# Designing a minibinder against SecB

This site on the protein-export protein SecB, from Alphaproteobacteria, poses a mixed chemical problem. A strand edge offers backbone hydrogen bonds, nonpolar side chains lie beside it, and glutamines line the rim. A binder has to cover the greasy surface while compensating polar groups for the water they lose.

Target sequence: MANEFPNGNGTGAADAAPSMSALIQYTKDFSFENPKAPRALGQQSQQGPQMSLQVNVSTVVLGDTDYETVLRLEGKAELDNDTLFAFDLSYAGVFRLVNVPQEHIHPVLVIDCARLLFPFARQIIADAVQGGGFPPFYVPTIDFAQLYQQRVQELQGEGAPNA

Starting minibinder, 87 residues: GRYVLVIEDEDGNRARVEIEGNRLVLEYIDADGEVNRFTFTLEDYEPPEDAPEFWIEAMLTLVAWLPPKQARLLRRLAREYRRRVSQ

A model of the two together, with the target as the first chain:
């Protein structure tokens, strides 16, 4: 299992297999707002909520082989322009990457490492929303590879400045 | 694109989903025409139309907020969406 990271397009393997290890995980920052409690709790609207979610992944170099990936999940549920609840979670981990080619370090951090953090972050949010008196809100599964590809295309300007 | 799917139960109630770009609109329309509308917006990211798993999970997340009768029809809608986009 430790040597199953794809290195790209099928060139020969390096002398040692690439690896990634999750060292520690932690909540860096978390806020939850329930501004209409208690009056909104137990009240039922005839309209369903409007929900929004924002996903961001960032990284920090900590040393030669150690990096922090931060998964930020922001969201809210609104009803008739009133906020029912809102959350902002920054959930992070420290990862050790060994024998990973330099061009692959960033994709591994924002795709593979983010994917490892996501289920824990999802549960933290669901627990907080449930603790606020709402049905638990499970953030839908994010395809971090597609997210990364869209971010790269935006930076490289695939459809950007006039040629 | 824009994707729209509507189903109807034997009592004339309807469930509708519309997906466009980064937004999902989910509606329960009772036989009298009264609408219960839910939306889910994913800021700064557009899941691809041909990878429907995000949208199915989003529909099921919203279903948790519904009365049982509405939830049953909307779960049926999600299953039908999965069937159609998986072909």
């Amino acid at each position: 299992m430790a040597n199953e990271f794809p290195n790209g397009n099928g060139t020969g393997a390096a002398d040692a297999a690439p690896s990634m290890s999750a060292l520690i995980q932690y909540t860096k920052d978390f806020s939850f707002e329930n501004p209409k409690a208690p009056r909104a709790l137990g009240q039922q609207s005839q309209q369903g909520p409007q929900m929004s979610l924002q996903v961001n992944v960032s990284t920090v170099v900590l040393g030669d082989t150690d990096y922090e990936t931060v998964l930020r999940l922001e969201g809210k549920a609104e009803l008739d322009n009133d906020t029912l609840f809102a959350f902002d979670l920054s959930y992070a981990g420290v990862f050790r990457l060994v024998n990973v080619p330099q061009e692959h370090i960033h994709p591994v951090l924002v795709i593979d490492c983010a994917r490892l953090l996501f289920p824990f972050a999802r549960q933290i949010i669901a627990d907080a929303v449930q603790g606020g008196g709402f049905p638990p809100f499970y953030v839908p599964t994010i395809d971090f590879a597609q997210l990364y590809q869209q971010r790269v295309q935006e930076l490289q300007g695939e459809g950007a400045p006039n040629a | 694109g824009r994707y729209v799917l509507v189903i109807e139960d034997e009592d004339g109630n309807r469930a509708r989903v519309e997906i466009e770009g980064n937004r999902l609109v989910l509606e329960y329309i009772d036989a009298d025409g009264e609408v219960n509308r839910f939306t889910f917006t994913l800021e700064d990211y557009e899941p691809p139309e041909d990878a429907p798993e995000f949208w199915i999970e989003a529909m099921l997340t919203l279903v948790a907020w519904l009365p049982p009768k509405q939830a049953r029809l909307l779960r049926r809608l999600a299953r039908e969406y999965r069937r159609r986009v998986s072909q």

Every binding verdict and structure here comes from computation, not measurement. The binder meets SecB through its fourth strand, the following loop and its first helix. Each design makes a substitution in the incumbent, the best binder so far.

Design 1. What does the charge reversal E46→K do in the binder's loop? Prediction: Binding is essentially unchanged, and E46 stays. Both residues hydrogen-bond to target Q150 through their backbone, which may explain why the charge matters little.

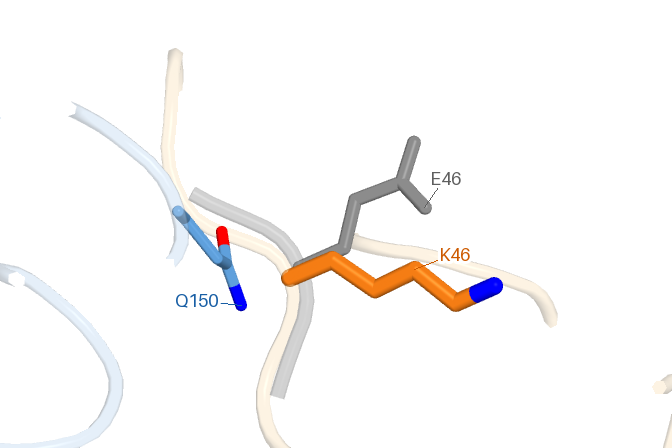
E46→K beside target Q150, with the old side chain gray, the new one orange and target residues blue. Dashes in these pictures mark polar contacts in a single prediction; some don't hold up in repeat predictions, and the text doesn't count them.

Design 2. How does T61→N in the first helix fare? Prediction: It is predicted to improve binding, and N61 is carried forward. Like threonine, asparagine rests against target F137 and hydrogen-bonds to the backbone of Y138, but it also packs against Y138. Its longer reach may suit this target loop, although binder E57 stops packing against target T141.

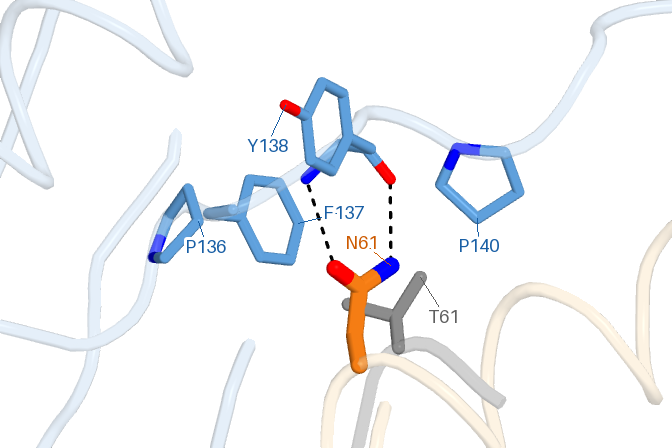
T61→N with target P136, F137, Y138 and P140.

Design 3. Does L42→I in the fourth strand matter? Prediction: The design ranks better and becomes the incumbent. Either isomer lies against target L53. Elsewhere, binder N36 and Y45 gain hydrogen bonds to the backbones of target Q46 and D143, while binder R37, T39 and D44 lose bonds to target G48, P49 and Q54. This trade gives no clear explanation, though isoleucine's β-branching may favor the strand conformation.

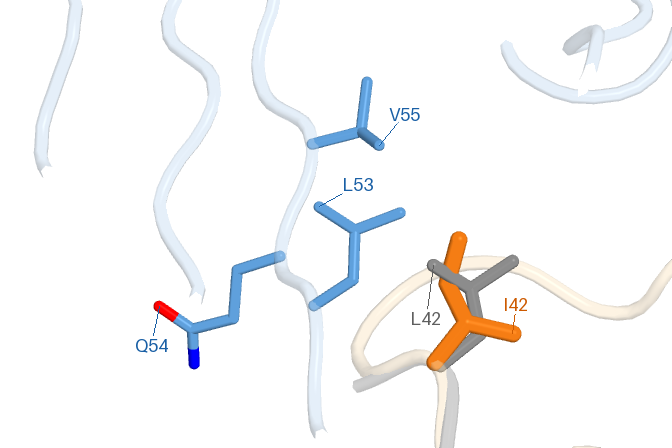
L42→I with target L53, Q54 and V55.

Design 4. What follows from N36→H in the same strand? Prediction: The effect is neutral, so N36 remains. Histidine keeps the hydrogen bond to the target's Q46 backbone, loses the one to G48, and packs against Q46 instead of Q47. Binder T39 regains its backbone bond with target P49, perhaps balancing the exchange.

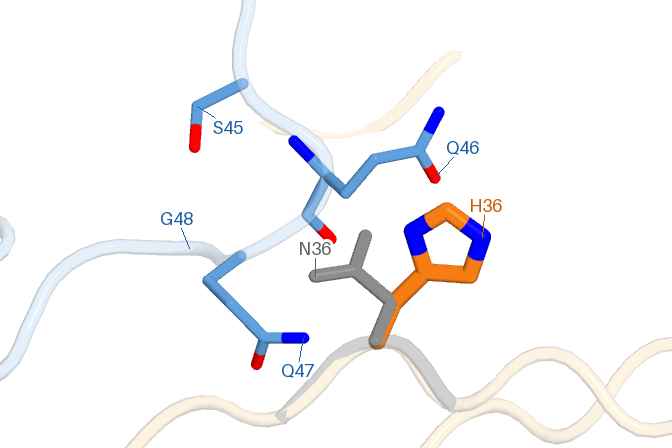
N36→H with target S45, Q46, Q47 and G48.

Design 5. How does R14→K in the second strand compare? Prediction: It ranks level with the incumbent and is set aside. Neither basic residue makes lasting contact with SecB. A salt bridge between binder E57 and target R122 disappears at no evident cost.

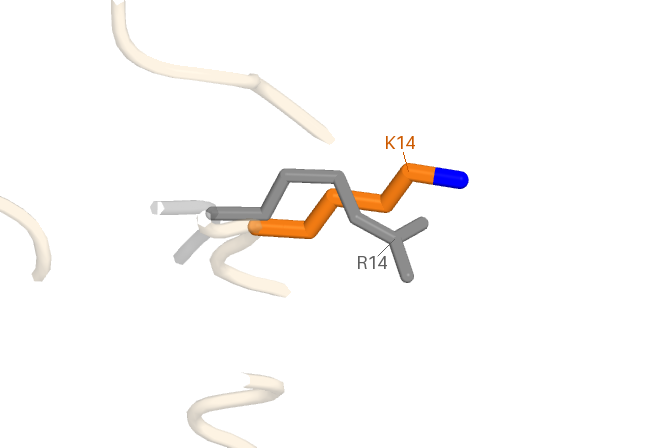
R14→K, with no target residue near enough to draw.

Design 6. What happens with Y45→N in the loop? Prediction: Binding holds about steady, and Y45 is retained. Tyrosine lies against target I142, Q146 and L147 and hydrogen-bonds to the D143 backbone. Asparagine keeps the L147 contact and hydrogen-bonds to Q146. Binder D44 gains a bond to target Q54 and binder F54 reaches target I142, which may offset the missing ring.

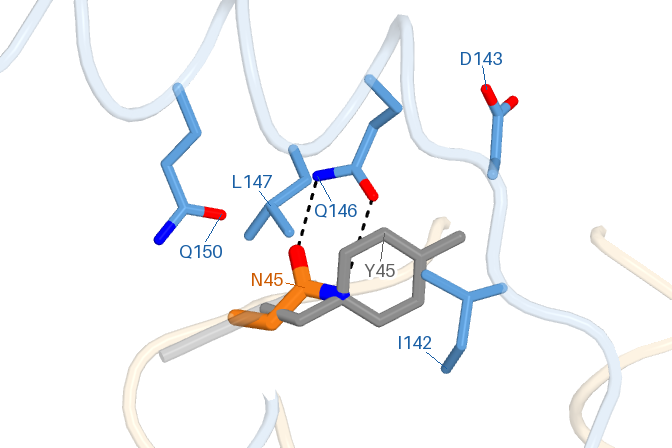
Y45→N with target I142, D143, Q146, L147 and Q150.

Design 7. What is the effect of F38→S in the fourth strand? Prediction: It is predicted to boost binding, and S38 joins the incumbent. Phenylalanine touches target G48, whereas serine touches both G48 and P49. Binder R37 gains backbone hydrogen bonds with target Q47 and G48, and binder T39 with target P49, though binder N36 loses its bond to target Q46. The smaller side chain plausibly lets the two backbones pair more closely.

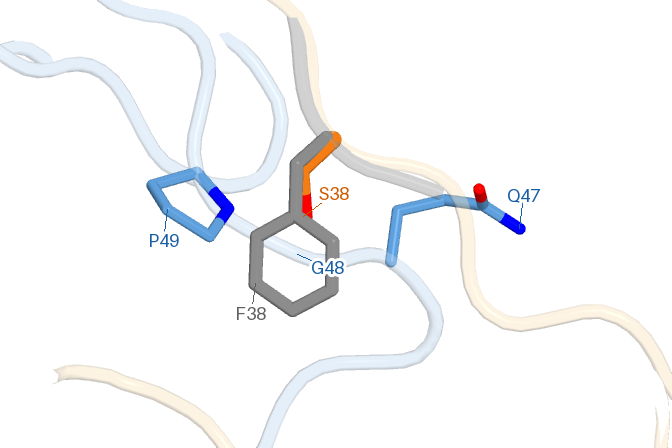
F38→S with target Q47, G48 and P49.

Design 8. Where does E57→F in the helix rank? Prediction: It ranks alongside the incumbent, which keeps E57. Glutamate's hydrogen bonds to target T141 give way to ring packing against R122 and Y138, while contact with P140 persists. Contacts also shift around binder Y45, E46 and F54. Added packing may roughly repay the lost polar bonds.

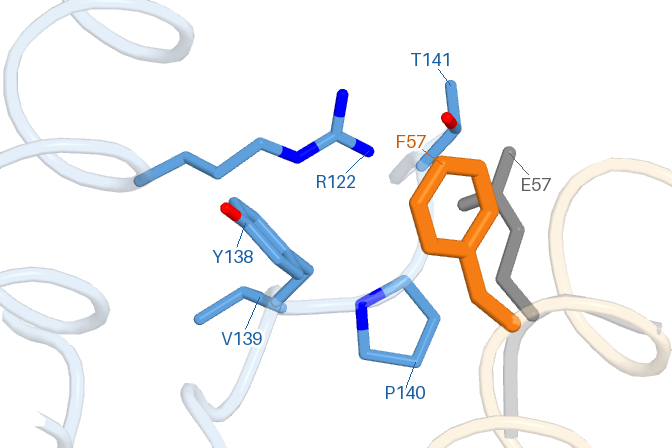
E57→F with target R122, Y138, V139, P140 and T141.

Design 9. What does S38→K do in the fourth strand? Prediction: The result is a large predicted loss, and S38 stays. Serine's contacts with target G48 and P49 vanish, lysine finds no stable partner, and the binder sits differently on SecB. Bulk alone is an unlikely cause, since phenylalanine is accommodated here. A long, charged chain may be hard to house where the backbones meet.

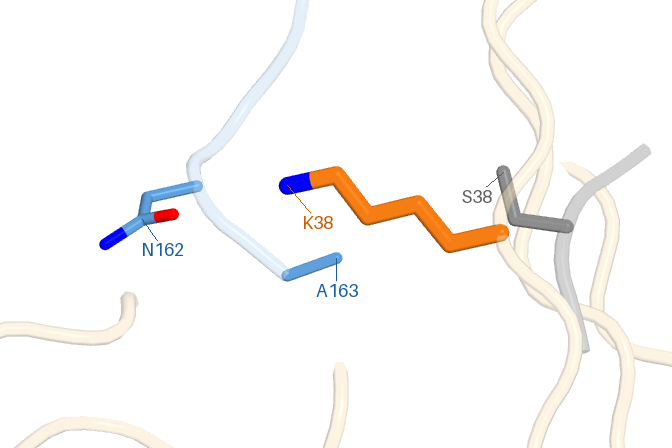
S38→K with target N162 and A163, the old binder laid onto the new pose.

Design 10. How does the aromatic exchange W65→Y in the helix fare? Prediction: It is predicted to impair binding severely, so W65 is kept. Tryptophan spans a nonpolar patch made of target P49, M51, A77, L84, F85, F134 and P135. Tyrosine reaches only P49 and P135, and the binding geometry changes. Its smaller ring probably covers the patch poorly, and its hydroxyl may be costly to bury.

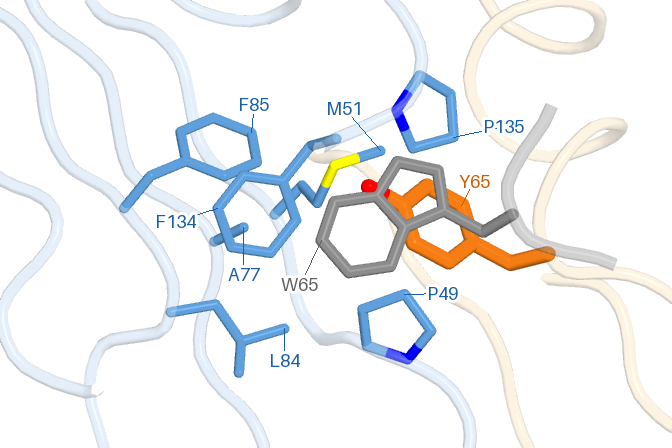
W65→Y with target P49, M51, A77, L84, F85, F134 and P135.

Design 11. Does E46→A in the loop alter binding? Prediction: There is no appreciable change, and the incumbent stands. The backbone still hydrogen-bonds to target Q150 but no longer to Q146, and binder Y45 gains contact with Q150. As with lysine, the result suggests that this side chain contributes little.

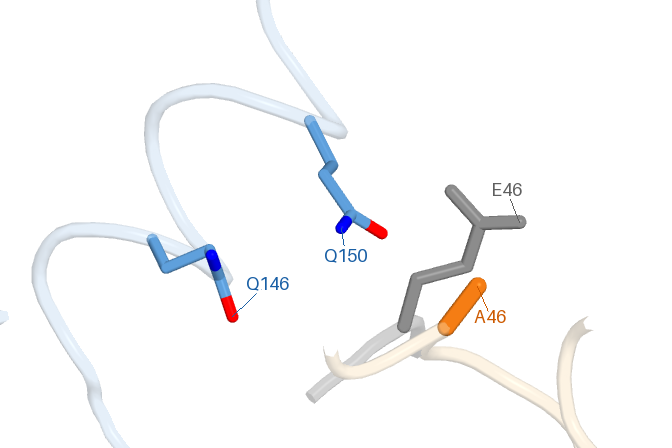
E46→A with target Q146 and Q150.

Design 12. What comes of E57→Q, which removes a charge from the helix? Prediction: The predicted effect is negligible, and E57 remains. Glutamine gives up the hydrogen bonds to target T141 and rests against Y138 as well as P140. Glutamate, phenylalanine and glutamine all touch P140 and rank alike, so neither the charge nor those bonds appear essential.

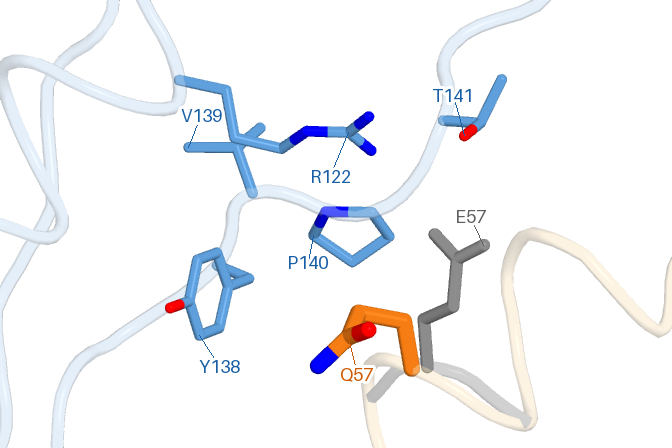
E57→Q with target R122, Y138, V139, P140 and T141.

Design 13. How does P48→S in the loop compare? Prediction: The two designs rank about equally, and P48 stays. Proline's packing against target D143 and Q146 is replaced by a hydrogen bond from serine's backbone to Q146. The loop apparently does not depend on the rigid ring.

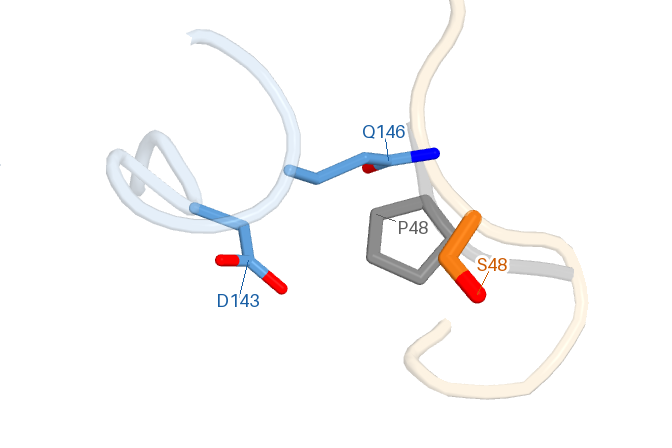
P48→S with target D143 and Q146.

Design 14. What follows from D44→G in the loop? Prediction: Neither gain nor loss emerges, so D44 is retained. Aspartate's backbone bond to target R151 goes, and glycine only grazes V55 and L147. New hydrogen bonds from binder E43 to target V55 and from binder Y45 to target Q146 may compensate, although binder E46 loses its bond to Q146.

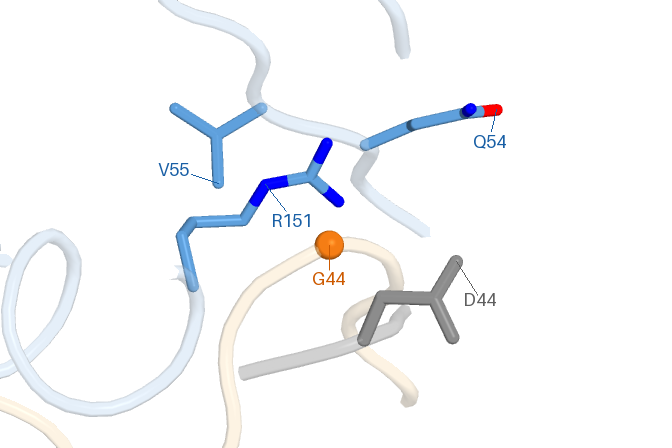
D44→G with target Q54, V55 and R151.

Design 15. What does R37→P do in the fourth strand? Prediction: Binding is much the same, and R37 stays. Arginine's backbone hydrogen-bonds to target Q47 and G48, whereas proline, which lacks an amide hydrogen, merely brushes G48. The contacts do not explain this tolerance, which cautions against crediting those bonds alone for the predicted gain from F38→S.

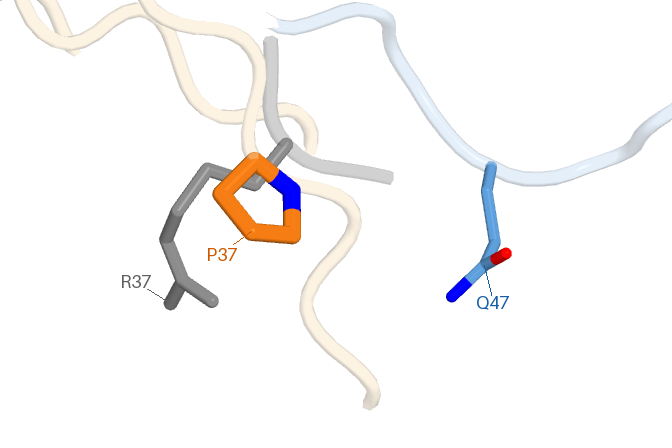
R37→P with target Q47.

Design 16. Where does F54→S in the helix rank? Prediction: It ranks about even and is not adopted. Ring packing against target P140 is exchanged for a hydrogen bond to the T141 backbone, seemingly an interaction of similar worth.

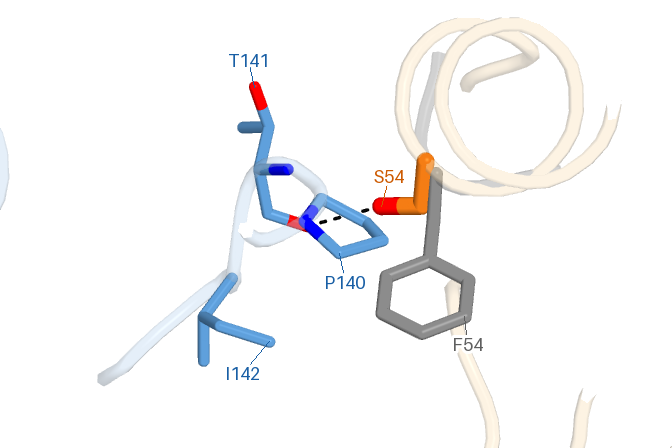
F54→S with target P140, T141 and I142.

The best overall is design 7, carrying F38→S + L42→I + T61→N. It ranks far better than the start, and its interface is predicted with confidence.

Final sequence: GRYVLVIEDEDGNRARVEIEGNRLVLEYIDADGEVNRSTFTIEDYEPPEDAPEFWIEAMLNLVAWLPPKQARLLRRLAREYRRRVSQ

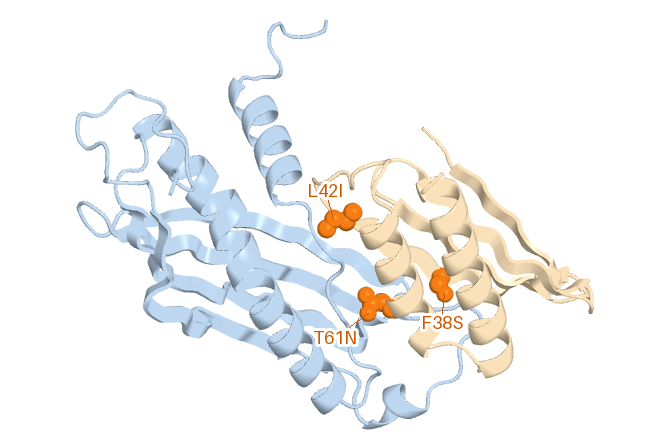
The whole final complex, with SecB pale blue, the binder pale orange and the side chains that differ from the start as orange spheres.

The predictions favor a binder that pairs its strand with SecB, backbone to backbone, and covers the neighboring nonpolar surface. Binder T39, T41 and E43 supply the pairing along target P49, M51 and L53. Binder F40 and L62, neither varied here, add hydrophobic packing. The preferred side chains are tryptophan at 65 to span the nonpolar patch, a small serine at 38 beside target G48 and P49, β-branched isoleucine at 42 against target L53, and asparagine at 61 to bond with the target's Y138 backbone.

Binder positions 14, 36, 37, 44, 45, 46, 48, 54 and 57 tolerate the single substitutions tried, often by trading one contact for another. The choices to avoid are lysine at 38 and tyrosine at 65, each of which shifts the modelled pose and is predicted to diminish binding sharply.